# Antibody Fv variants against L antigen family member 3

The site on L antigen family member 3, from Pleuronectoidei, posed a problem of mixed chemistry. Its helices and strands presented leucine, valine and phenylalanine side chains among charged and polar groups, with proline-containing loops alongside. A binder had to cover the nonpolar surface without stripping water from polar groups that it could not pair.

The target sequence: MAASGAESRPVRGKTNPETGKLEFFLDVPFPTPQEAEVALRSLSPDREPRKGGISKQLTMSGSTLSVRWIADEARILRVSVNSFLDHLSLVVETMETFGPPVPQ

The starting antibody Fv: VH: EVQLVQSGAEVKKPGSSVKVSCKASGGTFSKGGISWVRQAPGQGLEWMGVIWPLIDLINYAQKFQGRVTITADESTSTAYMELSSLRSEDTAVYYCARKDSGSGFLWTVGYWGQGTLVTVSS VL: NFMLTQPHSVSESPGKTVTISCTRSSGSIGIFLAQWYQQRPGSAPTTVIYDNSKRPSGVPDRFSGSIDSSSNSASLTISGLKTEDEADYYCQSGDFSTKSAVFGGGTKLTVL

Structure prediction before any mutation:
Amino acid sequence: MAASGAESRPVRGKTNPETGKLEFFLDVPFPTPQEAEVALRSLSPDREPRKGGISKQLTMSGSTLSVRWIADEARILRVSVNSFLDHLSLVVETMETFGPPVPQ
Amino acid sequence: EVQLVQSGAEVKKPGSSVKVSCKASGGTFSKGGISWVRQAPGQGLEWMGVIWPLIDLINYAQKFQGRVTITADESTSTAYMELSSLRSEDTAVYYCARKDSGSGFLWTVGYWGQGTLVTVSS
Amino acid sequence: NFMLTQPHSVSESPGKTVTISCTRSSGSIGIFLAQWYQQRPGSAPTTVIYDNSKRPSGVPDRFSGSIDSSSNSASLTISGLKTEDEADYYCQSGDFSTKSAVFGGGTKLTVL
């Protein structure tokens, strides 16, 4: 696999050259701020089993959940993103089954 | 402004393969997904799969699993879709489409390529 | 494992309002989100509504999207119909767990 040569430098977009690590950003819009907040709380204490060169930061702006990964390698990043998507689908299914959160 | 420019029309024989290219310009290639969608004559849109180039995340519709391969070359900002073991029912216009940043992330698309006609005939 | 069902065709006169429905067979369409695409004959599709109700830049505000939770459907509403609105319209939604998308069968809009 000869493309980029170094998986620490993604093609165009935000690169963090100071660390030499990969960065990945995902915005997950929700229909309401309440649903975004529930998702944030349910996904925030995501336990990384190891300090395997990955960190994940979740923030919220309005109805959008923003996720930032910083990873040493693309393989580790891919695993973390997949895990996040699986957990996200469970959170969404749970909200659908039990209804939207009660507004404050 | 993001533009997606696809390779030209192709005529193929049954049993062969086709590889369609989709070159992105004017945006950040790796920040979103590139989806492939086809449309047979007189038919509706059919989703084939997606690639997220930054993380090499690839997913295919079950119907095409085993026959389709989607790849990306970040250095040229180009995605590719290869469909093998072609049959006459694979005659269609093949579109690439780019996911807009920050919306519905895996299945939302905001910008479409011009389409590539692939004709499969003996 | 879900389907999106659209009427095959709808028609309405210039200046009037039309609504095109899209019903999702399982999973809440509001949470999984709905998109709408316009395709004129011979042209590539273009996005007119995303994330249930948002319009991309350049799409006029006479295009609107909405969700009806009780019928598990999305709707595209086009007011002040113009002859240039004559096109095929596709809804689309997805599934987080399969990481895939599905299109509806499409609706042909005729402006008489």
């Amino acid at each position: 696999m000869a493309a980029s040569g170094a998986e620490s430098r993604p093609v165009r977009g935000k690169t963090n050259p100071e660390t030499g690590k990969l960065e990945f950003f995902l915005d997950v819009p929700f229909p309401t701020p309440q649903e975004a907040e529930v998702a944030l709380r349910s996904l925030s204490p995501d336990r990384e089993p190891r300090k395997g060169g990955i960190s994940k930061q979740l923030t919220m702006s309005g109805s959008t959940l923003s996720v930032r990964w910083i990873a040493d390698e693309a393989r580790i990043l891919r695993v973390s993103v997949n895990s996040f998507l699986d957990h996200l689908s469970l959170v969404v299914e749970t909200m659908e089954t039990f209804g939207p959160p009660v507004p404050q | 402004e993001v533009q997606l420019v696809q390779s030209g029309a192709e005529v193929k024989k049954p049993g062969s393969s086709v590889k369609v290219s989709c070159k992105a310009s004017g945006g950040t290639f790796s920040k979103g997904g590139i989806s492939w969608v086809r449309q047979a004559p007189g038919q509706g849109l059919e989703w084939m799969g997606v690639i997220w180039p930054l993380i090499d995340l690839i997913n295919y519709a079950q119907k095409f699993q085993g026959r389709v391969t989607i790849t990306a070359d970040e250095s040229t900002s180009t995605a590719y879709m290869e469909l093998s073991s072609l049959r006459s029912e694979d005659t269609a216009v093949y579109y690439c489409a780019r996911k807009d940043s920050g919306s519905g992330f895996l299945w939302t698309v905001g910008y479409w390529g011009q389409g590539t006609l692939v004709t499969v005939s003996s | 494992n879900f389907m999106l069902t659209q009427p095959h065709s709808v028609s309405e006169s210039p200046g009037k309002t039309v609504t095109i429905s899209c019903t999702r067979s399982s999973g809440s369409i509001g949470i999984f989100l709905a998109q709408w695409y316009q395709q004129r004959p011979g042209s590539a599709p273009t996005t007119v509504i995303y994330d249930n109700s948002k319009r991309p830049s350049g799409v006029p505000d006479r295009f609107s999207g909405s969700i009806d939770s009780s019928s598990n459907s999305a709707s595209l509403t086009i007011s002040g119909l113009k002859t240039e609105d004559e096109a095929d319209y596709y809804c689309q939604s997805g599934d987080f767990s399969t990481k895939s998308a599905v299109f509806g069968g499409g609706t042909k809009l005729t402006v008489l």

All structures and effects on binding described here were computed, and none was measured. Numbering is sequential along each chain and follows no antibody scheme. Binder residues are labelled heavy or light, and all others belong to the target.

In the starting model, heavy W52, L54 and I55 of CDR-H2 gathered around target F24, while heavy F105 of CDR-H3 lay against target L26, V28, L85 and L88. Light I31, F32 and F96 met the target helix at V92, and light K99 formed a salt bridge with target D86.

## Trial 1: heavy G32→Y

Heavy G32→Y left predicted binding essentially unchanged. Neither the glycine nor the tyrosine at this CDR-H1 position kept a stable contact with the target, although the pose shifted. The added ring apparently had no partner in this arrangement, and the starting design remained the running best.

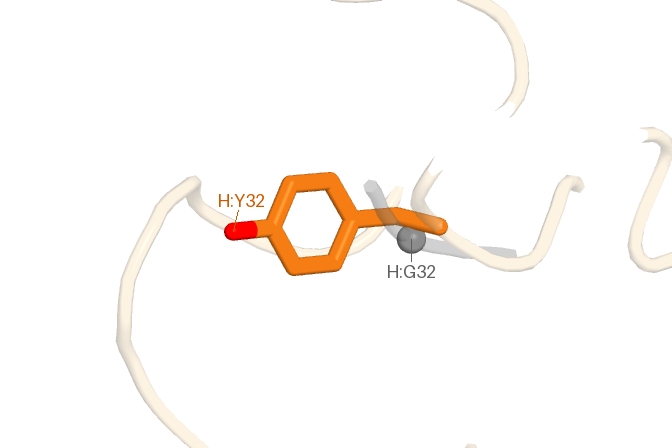
Heavy G32→Y, with the old residue in gray and the new side chain in orange; target residues, blue in close-ups, are too distant to be drawn here. The close-ups each come from a single predicted structure, whose polar contacts are dashed; the text follows the consensus of the predictions, so the two can differ.

## Trial 2: light S97→L

Light S97→L was computed to be about neutral. In CDR-L3, the serine had only grazed target S89, whereas the leucine rested against S89 and E93 in a shifted pose. Both partners are polar, so covering them with a hydrocarbon side chain probably offered little reward. The serine stayed.

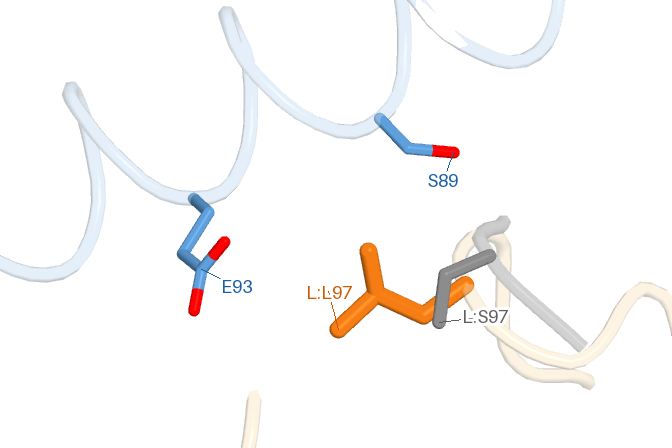
Light S97→L beside target S89 and E93.

## Trial 3: light S28→H

With light S28→H, predicted binding was much the same. The backbone hydrogen bond from this CDR-L1 position to target E96 survived, as suits an interaction that needs no particular binder side chain. The histidine also reached target P31 and the pose moved, but the extra contact brought no clear benefit and the change was dropped.

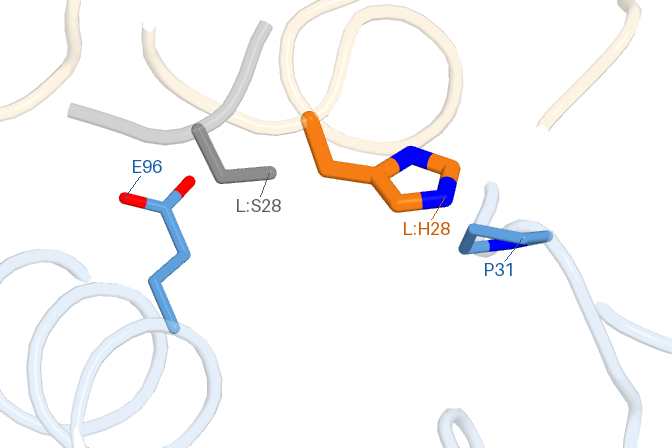
Light S28→H with target P31 and E96.

## Trial 4: heavy S103→T and light I31→S

Together, heavy S103→T and light I31→S made little difference to predicted binding. Heavy position 103, in CDR-H3, brushed target D27 with either side chain. In CDR-L1, light I31 had lain against target V92, while the smaller serine only skimmed P29, P31, V92 and E96. The accompanying shift in pose may have offset the looser nonpolar contact. Neither change was kept.

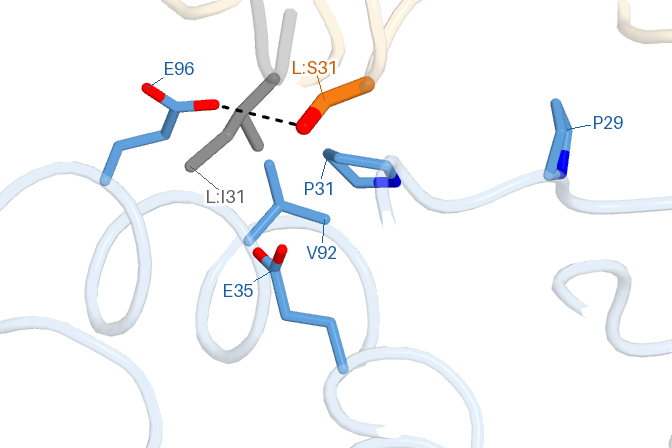
Light I31→S among target P29, P31, E35, V92 and E96.

## Trial 5: heavy G104→P and light F96→D

The pair heavy G104→P and light F96→D was computed to be strongly unfavorable. Heavy G104 in CDR-H3 had made marginal contact with target P29, and light F96 in CDR-L3 had covered target L88, S89 and V92. The variant could not be placed reliably on the target, so its contacts were unknown.

A carboxylate would be costly to bury against leucine and valine, and proline could have restricted the shape of CDR-H3. Either might explain the loss, and both changes were discarded.

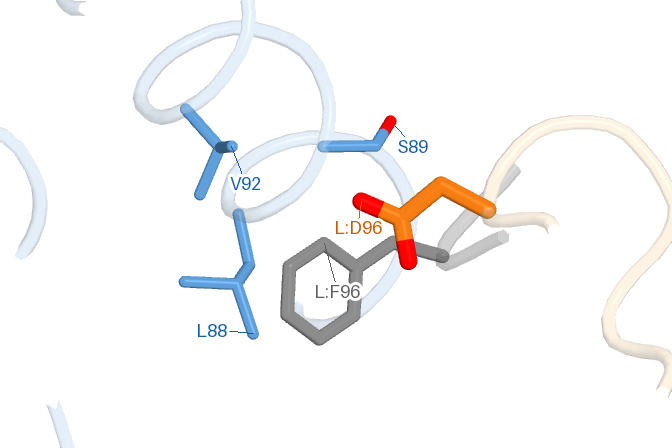
Light F96→D, with the variant laid onto the earlier design's pose, near target L88, S89 and V92.

## Trial 6: heavy L106→N

Predicted binding was roughly unchanged by heavy L106→N. This CDR-H3 leucine had only just reached target L85, and the asparagine held no lasting contact once the pose shifted. With so little nonpolar contact at stake, a polar replacement probably had little to lose. The running best retained leucine.

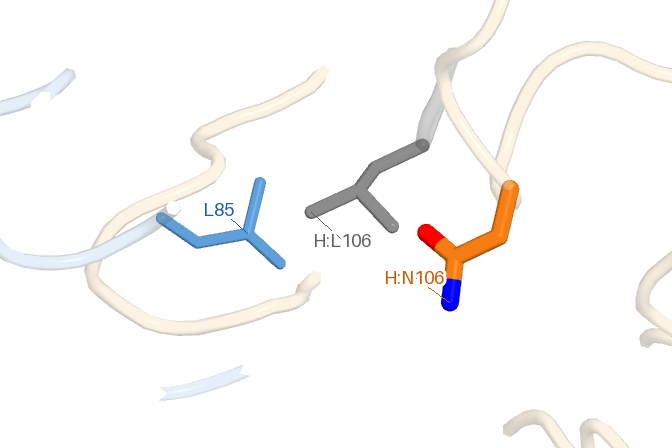
Heavy L106→N near target L85.

## Trial 7: heavy W52→F

Heavy W52→F was expected neither to help nor to hurt appreciably. Both aromatic side chains sat against target F24 from CDR-H2, and in the adjusted pose heavy I55 gained a backbone hydrogen bond to target R78. The smaller ring seemed sufficient for this contact but offered no advantage, so tryptophan stayed.

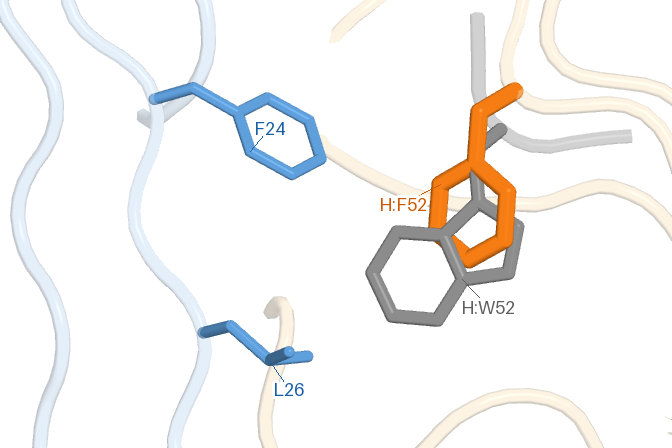
Heavy W52→F with target F24 and L26.

## Trial 8: heavy K31→S and heavy G104→S

Predicted binding was greatly improved by heavy K31→S together with heavy G104→S. In CDR-H1, the lysine had hardly engaged target R12. The serine settled against V11 and formed backbone-to-backbone hydrogen bonds with R12 and G13. In CDR-H3, heavy S104 turned the glycine's faint contact with target P29 into closer packing and made a backbone hydrogen bond to R12.

The pose shifted as well. Heavy W52 reached target R12, and heavy L54 left target F24 for K14 and L22. Removing a long, positive side chain near an arginine may have let CDR-H1 approach the strand closely enough to pair backbones, although this trial could not divide the credit. Both changes entered the new running best.

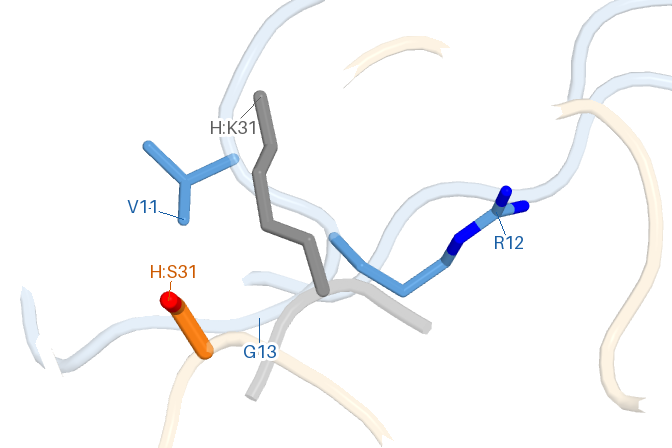
Heavy K31→S alongside target V11, R12 and G13.

## Trial 9: heavy G32→Y

Made on the new running best, heavy G32→Y was computed to be favorable. The glycine still had no stable partner, but the tyrosine now lay against target R12. Heavy S31 also gained a hydrogen bond to the backbone of target G13, and heavy L57 met target R78.

An aromatic ring suits the flat, charged end of arginine as well as its aliphatic stem. The same change had been neutral in trial 1, which suggests that the intervening rearrangement brought R12 within reach. The tyrosine was carried forward.

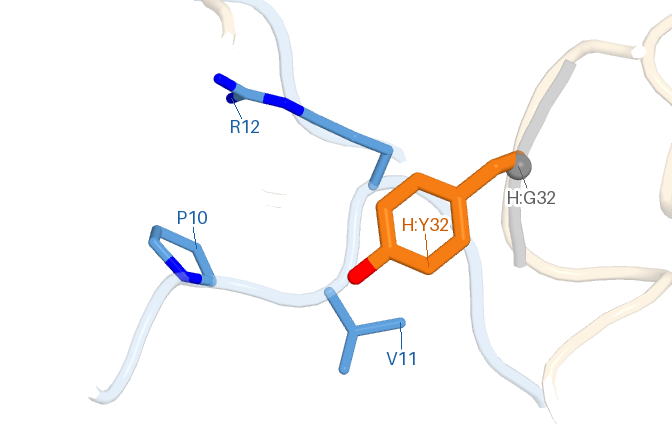
Heavy G32→Y with target P10, V11 and R12.

## Trial 10: heavy G102→E

Heavy G102→E was expected to help, and it joined the running best. The CDR-H3 glycine had skirted target R9 and R12, and the glutamate made equally light contact with S8 and P10. Elsewhere, light S97 gained a backbone hydrogen bond to target S89, while heavy W52 lost its contact with target R12 and heavy L106 lost its contact with target F24.

These contacts did not explain the gain. A negative charge near an arginine-bearing segment may have been useful, but no salt bridge appeared.

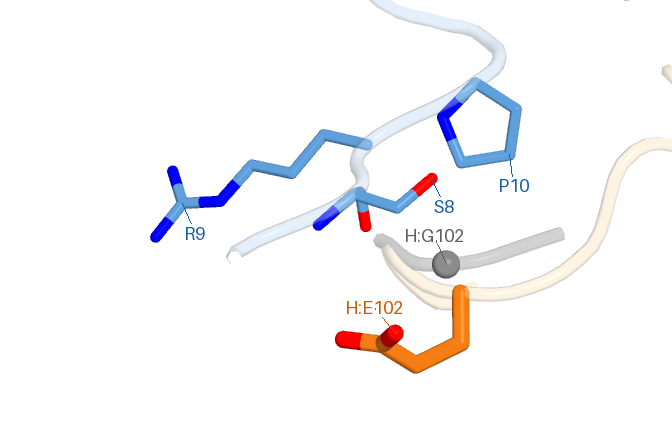
Heavy G102→E near target S8, R9 and P10.

## Trial 11: light I31→Q and light F96→R

Combining light I31→Q with light F96→R sharply reduced predicted binding. Light I31 had rested on target P31 and V92, and light F96 on target L88 and S89. No dependable model of the new complex emerged, and the pair was rejected.

Both changes put strongly hydrated groups where nonpolar side chains had met the target helix. Light position 31 had tolerated serine in trial 4, whereas both variants lacking light F96 fared badly. That cast more suspicion on losing the phenylalanine, though it was never changed alone.

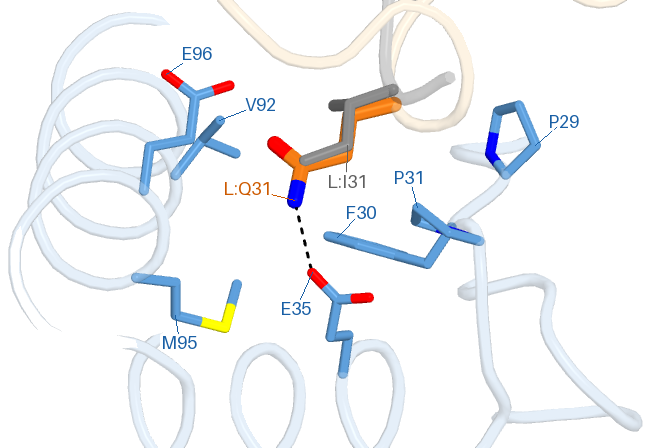
Light I31→Q amid target residues including P29, P31, V92 and E96.

## Trial 12: heavy L106→M and light G30→W

Heavy L106→M with light G30→W left predicted binding about where it was. The methionine kept the leucine's contacts with target L26 and L85 and added F24. In CDR-L1, tryptophan spread over target P29, F30 and P31, where glycine had scarcely met P31. Light S97, however, lost its backbone hydrogen bond to target S89. Covering more nonpolar surface gave no clear net gain, and the running best stood.

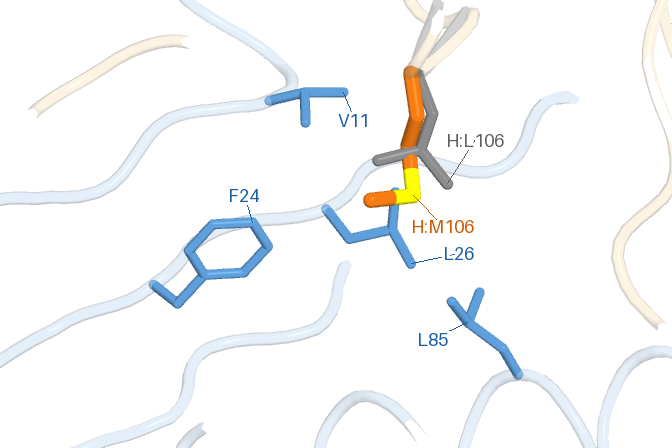
Heavy L106→M with target V11, F24, L26 and L85.

## Trial 13: heavy S104→G

The reversal heavy S104→G was expected to hurt. The serine had sat against target P29, while the glycine instead formed backbone-to-backbone hydrogen bonds with R9 and D27. Heavy S103 gained a similar bond with target V11, and light F96 reached target V28.

The new hydrogen bonds evidently did not compensate, perhaps because glycine gave up the P29 contact and made the loop costlier to order. This single change supported a contribution from heavy S104 itself, at least in this background, and the serine was retained.

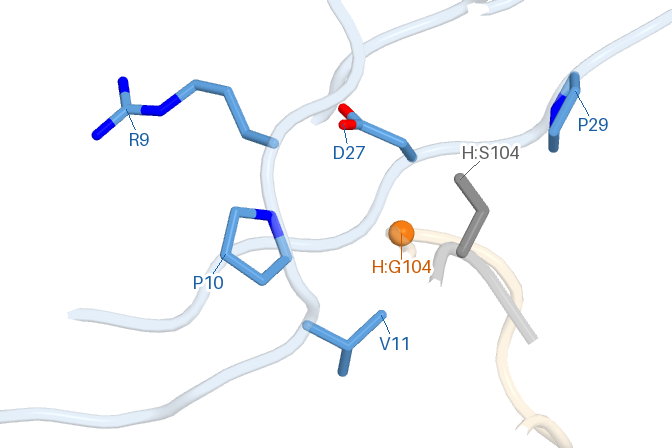
Heavy S104→G among target R9, P10, V11, D27 and P29.

## Trial 14: heavy Y32→V and heavy D56→K

Predicted binding was greatly reduced when heavy Y32→V accompanied heavy D56→K. The valine gave up the tyrosine's contact with target R12 and only grazed V11. Heavy position 56, in CDR-H2, stayed at the fringe of target R78 with either charge. Heavy S31 gained packing against target R12 and G13, heavy I55 exchanged target A74 for V81, and heavy L57 lost target R78.

Removing the ring from one arginine and placing a positive charge near another were both plausible costs, but their shares could not be separated. Neither change was kept.

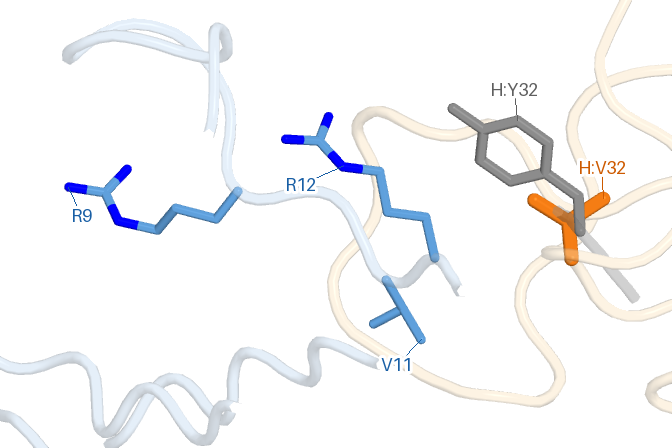
Heavy Y32→V near target R9, V11 and R12.

## Trial 15: heavy S103→F and light S97→R

Heavy S103→F plus light S97→R was computed to be unfavorable. Heavy S103 had lightly touched target P10 and V11, whereas the phenylalanine found no consistent partner. At light position 97, a salt bridge with target E93 replaced the backbone hydrogen bond to S89.

Surface salt bridges often return little because both charges are already well solvated, and the bulky ring may have disturbed CDR-H3. The responsible change remained uncertain, and both serines stayed.

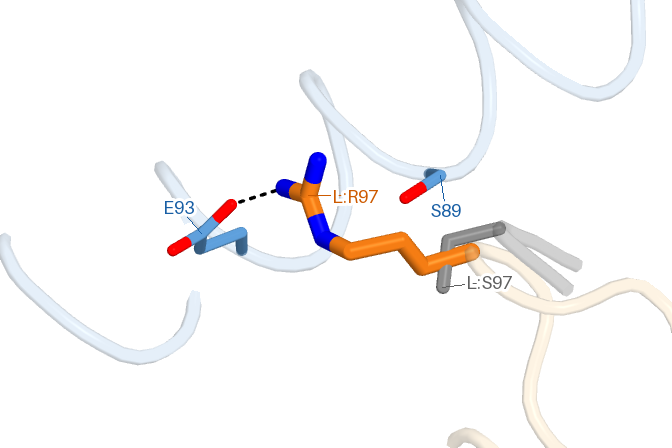
Light S97→R beside target S89 and E93.

## Trial 16: light D95→S

After light D95→S, predicted binding was practically unchanged. Neither residue at this CDR-L3 position engaged the target steadily, although light I31 gained a contact with target E96. The negative charge appeared to matter little to the interface, and the change was not adopted.

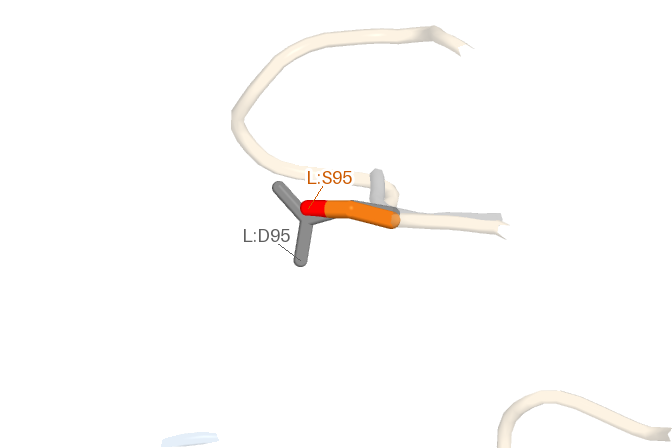
Light D95→S, with no target residue near enough to be drawn.

## Trial 17: heavy K99→E

The charge reversal heavy K99→E was computed to be roughly neutral. This CDR-H3 lysine had leaned on target V11, while the glutamate lay against R12 and formed a salt bridge with it. Heavy Y32 switched from target R12 to V11, and heavy S31 gained contact with V11 and a backbone-to-backbone hydrogen bond with R12. Heavy W52 lost target V11, and light S97 lost its bond to target S89.

The salt bridge thus seemed to redistribute interactions around the strand with no net benefit. The lysine was kept.

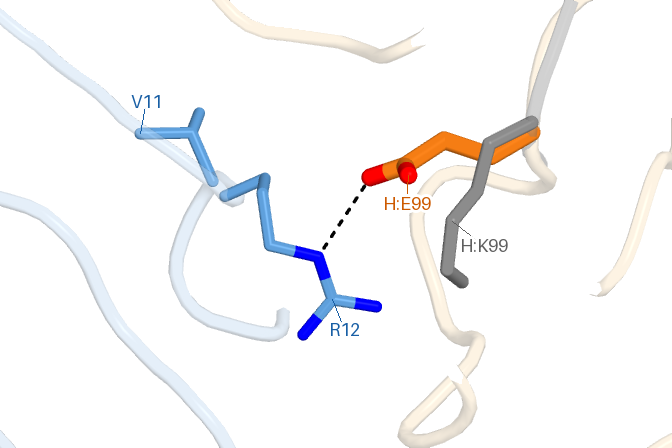
Heavy K99→E with target V11 and R12.

## The overall best design

The best design came from trial 10 and carried heavy K31→S, G32→Y, G102→E and G104→S, with the light chain unaltered. Its predicted binding was greatly improved over the start, and its interface was modelled with confidence.

Its sequence: VH: EVQLVQSGAEVKKPGSSVKVSCKASGGTFSSYGISWVRQAPGQGLEWMGVIWPLIDLINYAQKFQGRVTITADESTSTAYMELSSLRSEDTAVYYCARKDSESSFLWTVGYWGQGTLVTVSS VL: NFMLTQPHSVSESPGKTVTISCTRSSGSIGIFLAQWYQQRPGSAPTTVIYDNSKRPSGVPDRFSGSIDSSSNSASLTISGLKTEDEADYYCQSGDFSTKSAVFGGGTKLTVL

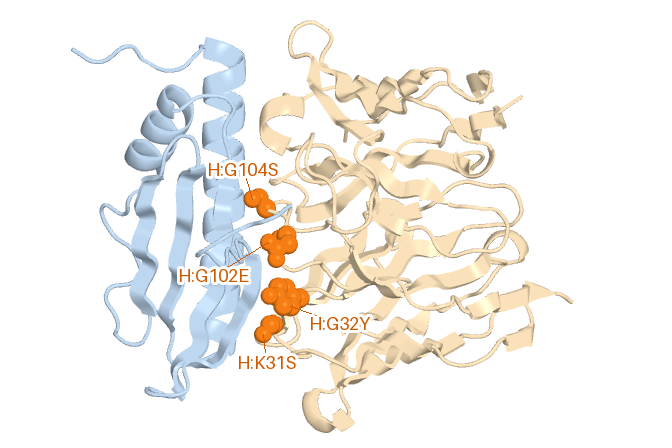
The whole final complex, with the target in pale blue, the binder in pale orange and the side chains that differ from the start as orange spheres.

## What the predictions favored

Along the target strand from V11 to K14, the predictions favored a close approach by CDR-H1, with a small serine at heavy 31 bonding to the backbone of target G13 and an aromatic tyrosine at heavy 32 against target R12. The tyrosine helped only once heavy S31 and S104 were present. In CDR-H3, serine was preferred to glycine at heavy 104, beside target P29. Glutamate was preferred to glycine at heavy 102, for reasons the contacts left open.

Nonpolar side chains carried much of the remaining modelled interface. Heavy W52 and I55 covered target F24, with phenylalanine an adequate substitute for the tryptophan in the starting design. Heavy L54 met target L22, and heavy L106 met target L26 and L85. Light I31, F32 and F96 lined the target helix around L88 and V92, flanked by the light K99 salt bridge to target D86 and the light S28 backbone bond to target E96.

The predictions argued against variants with a charge at light 96, proline at heavy 104, or valine at heavy 32 with lysine at heavy 56, though all of these large losses came from paired changes. They also disfavored phenylalanine at heavy 103 combined with arginine at light 97, and gave no clear reward to variants with extra bulk at light 28, 30 or 97. Overall, they favored fitting the heavy-chain loops closely around target R12 while preserving the nonpolar cover on the helix.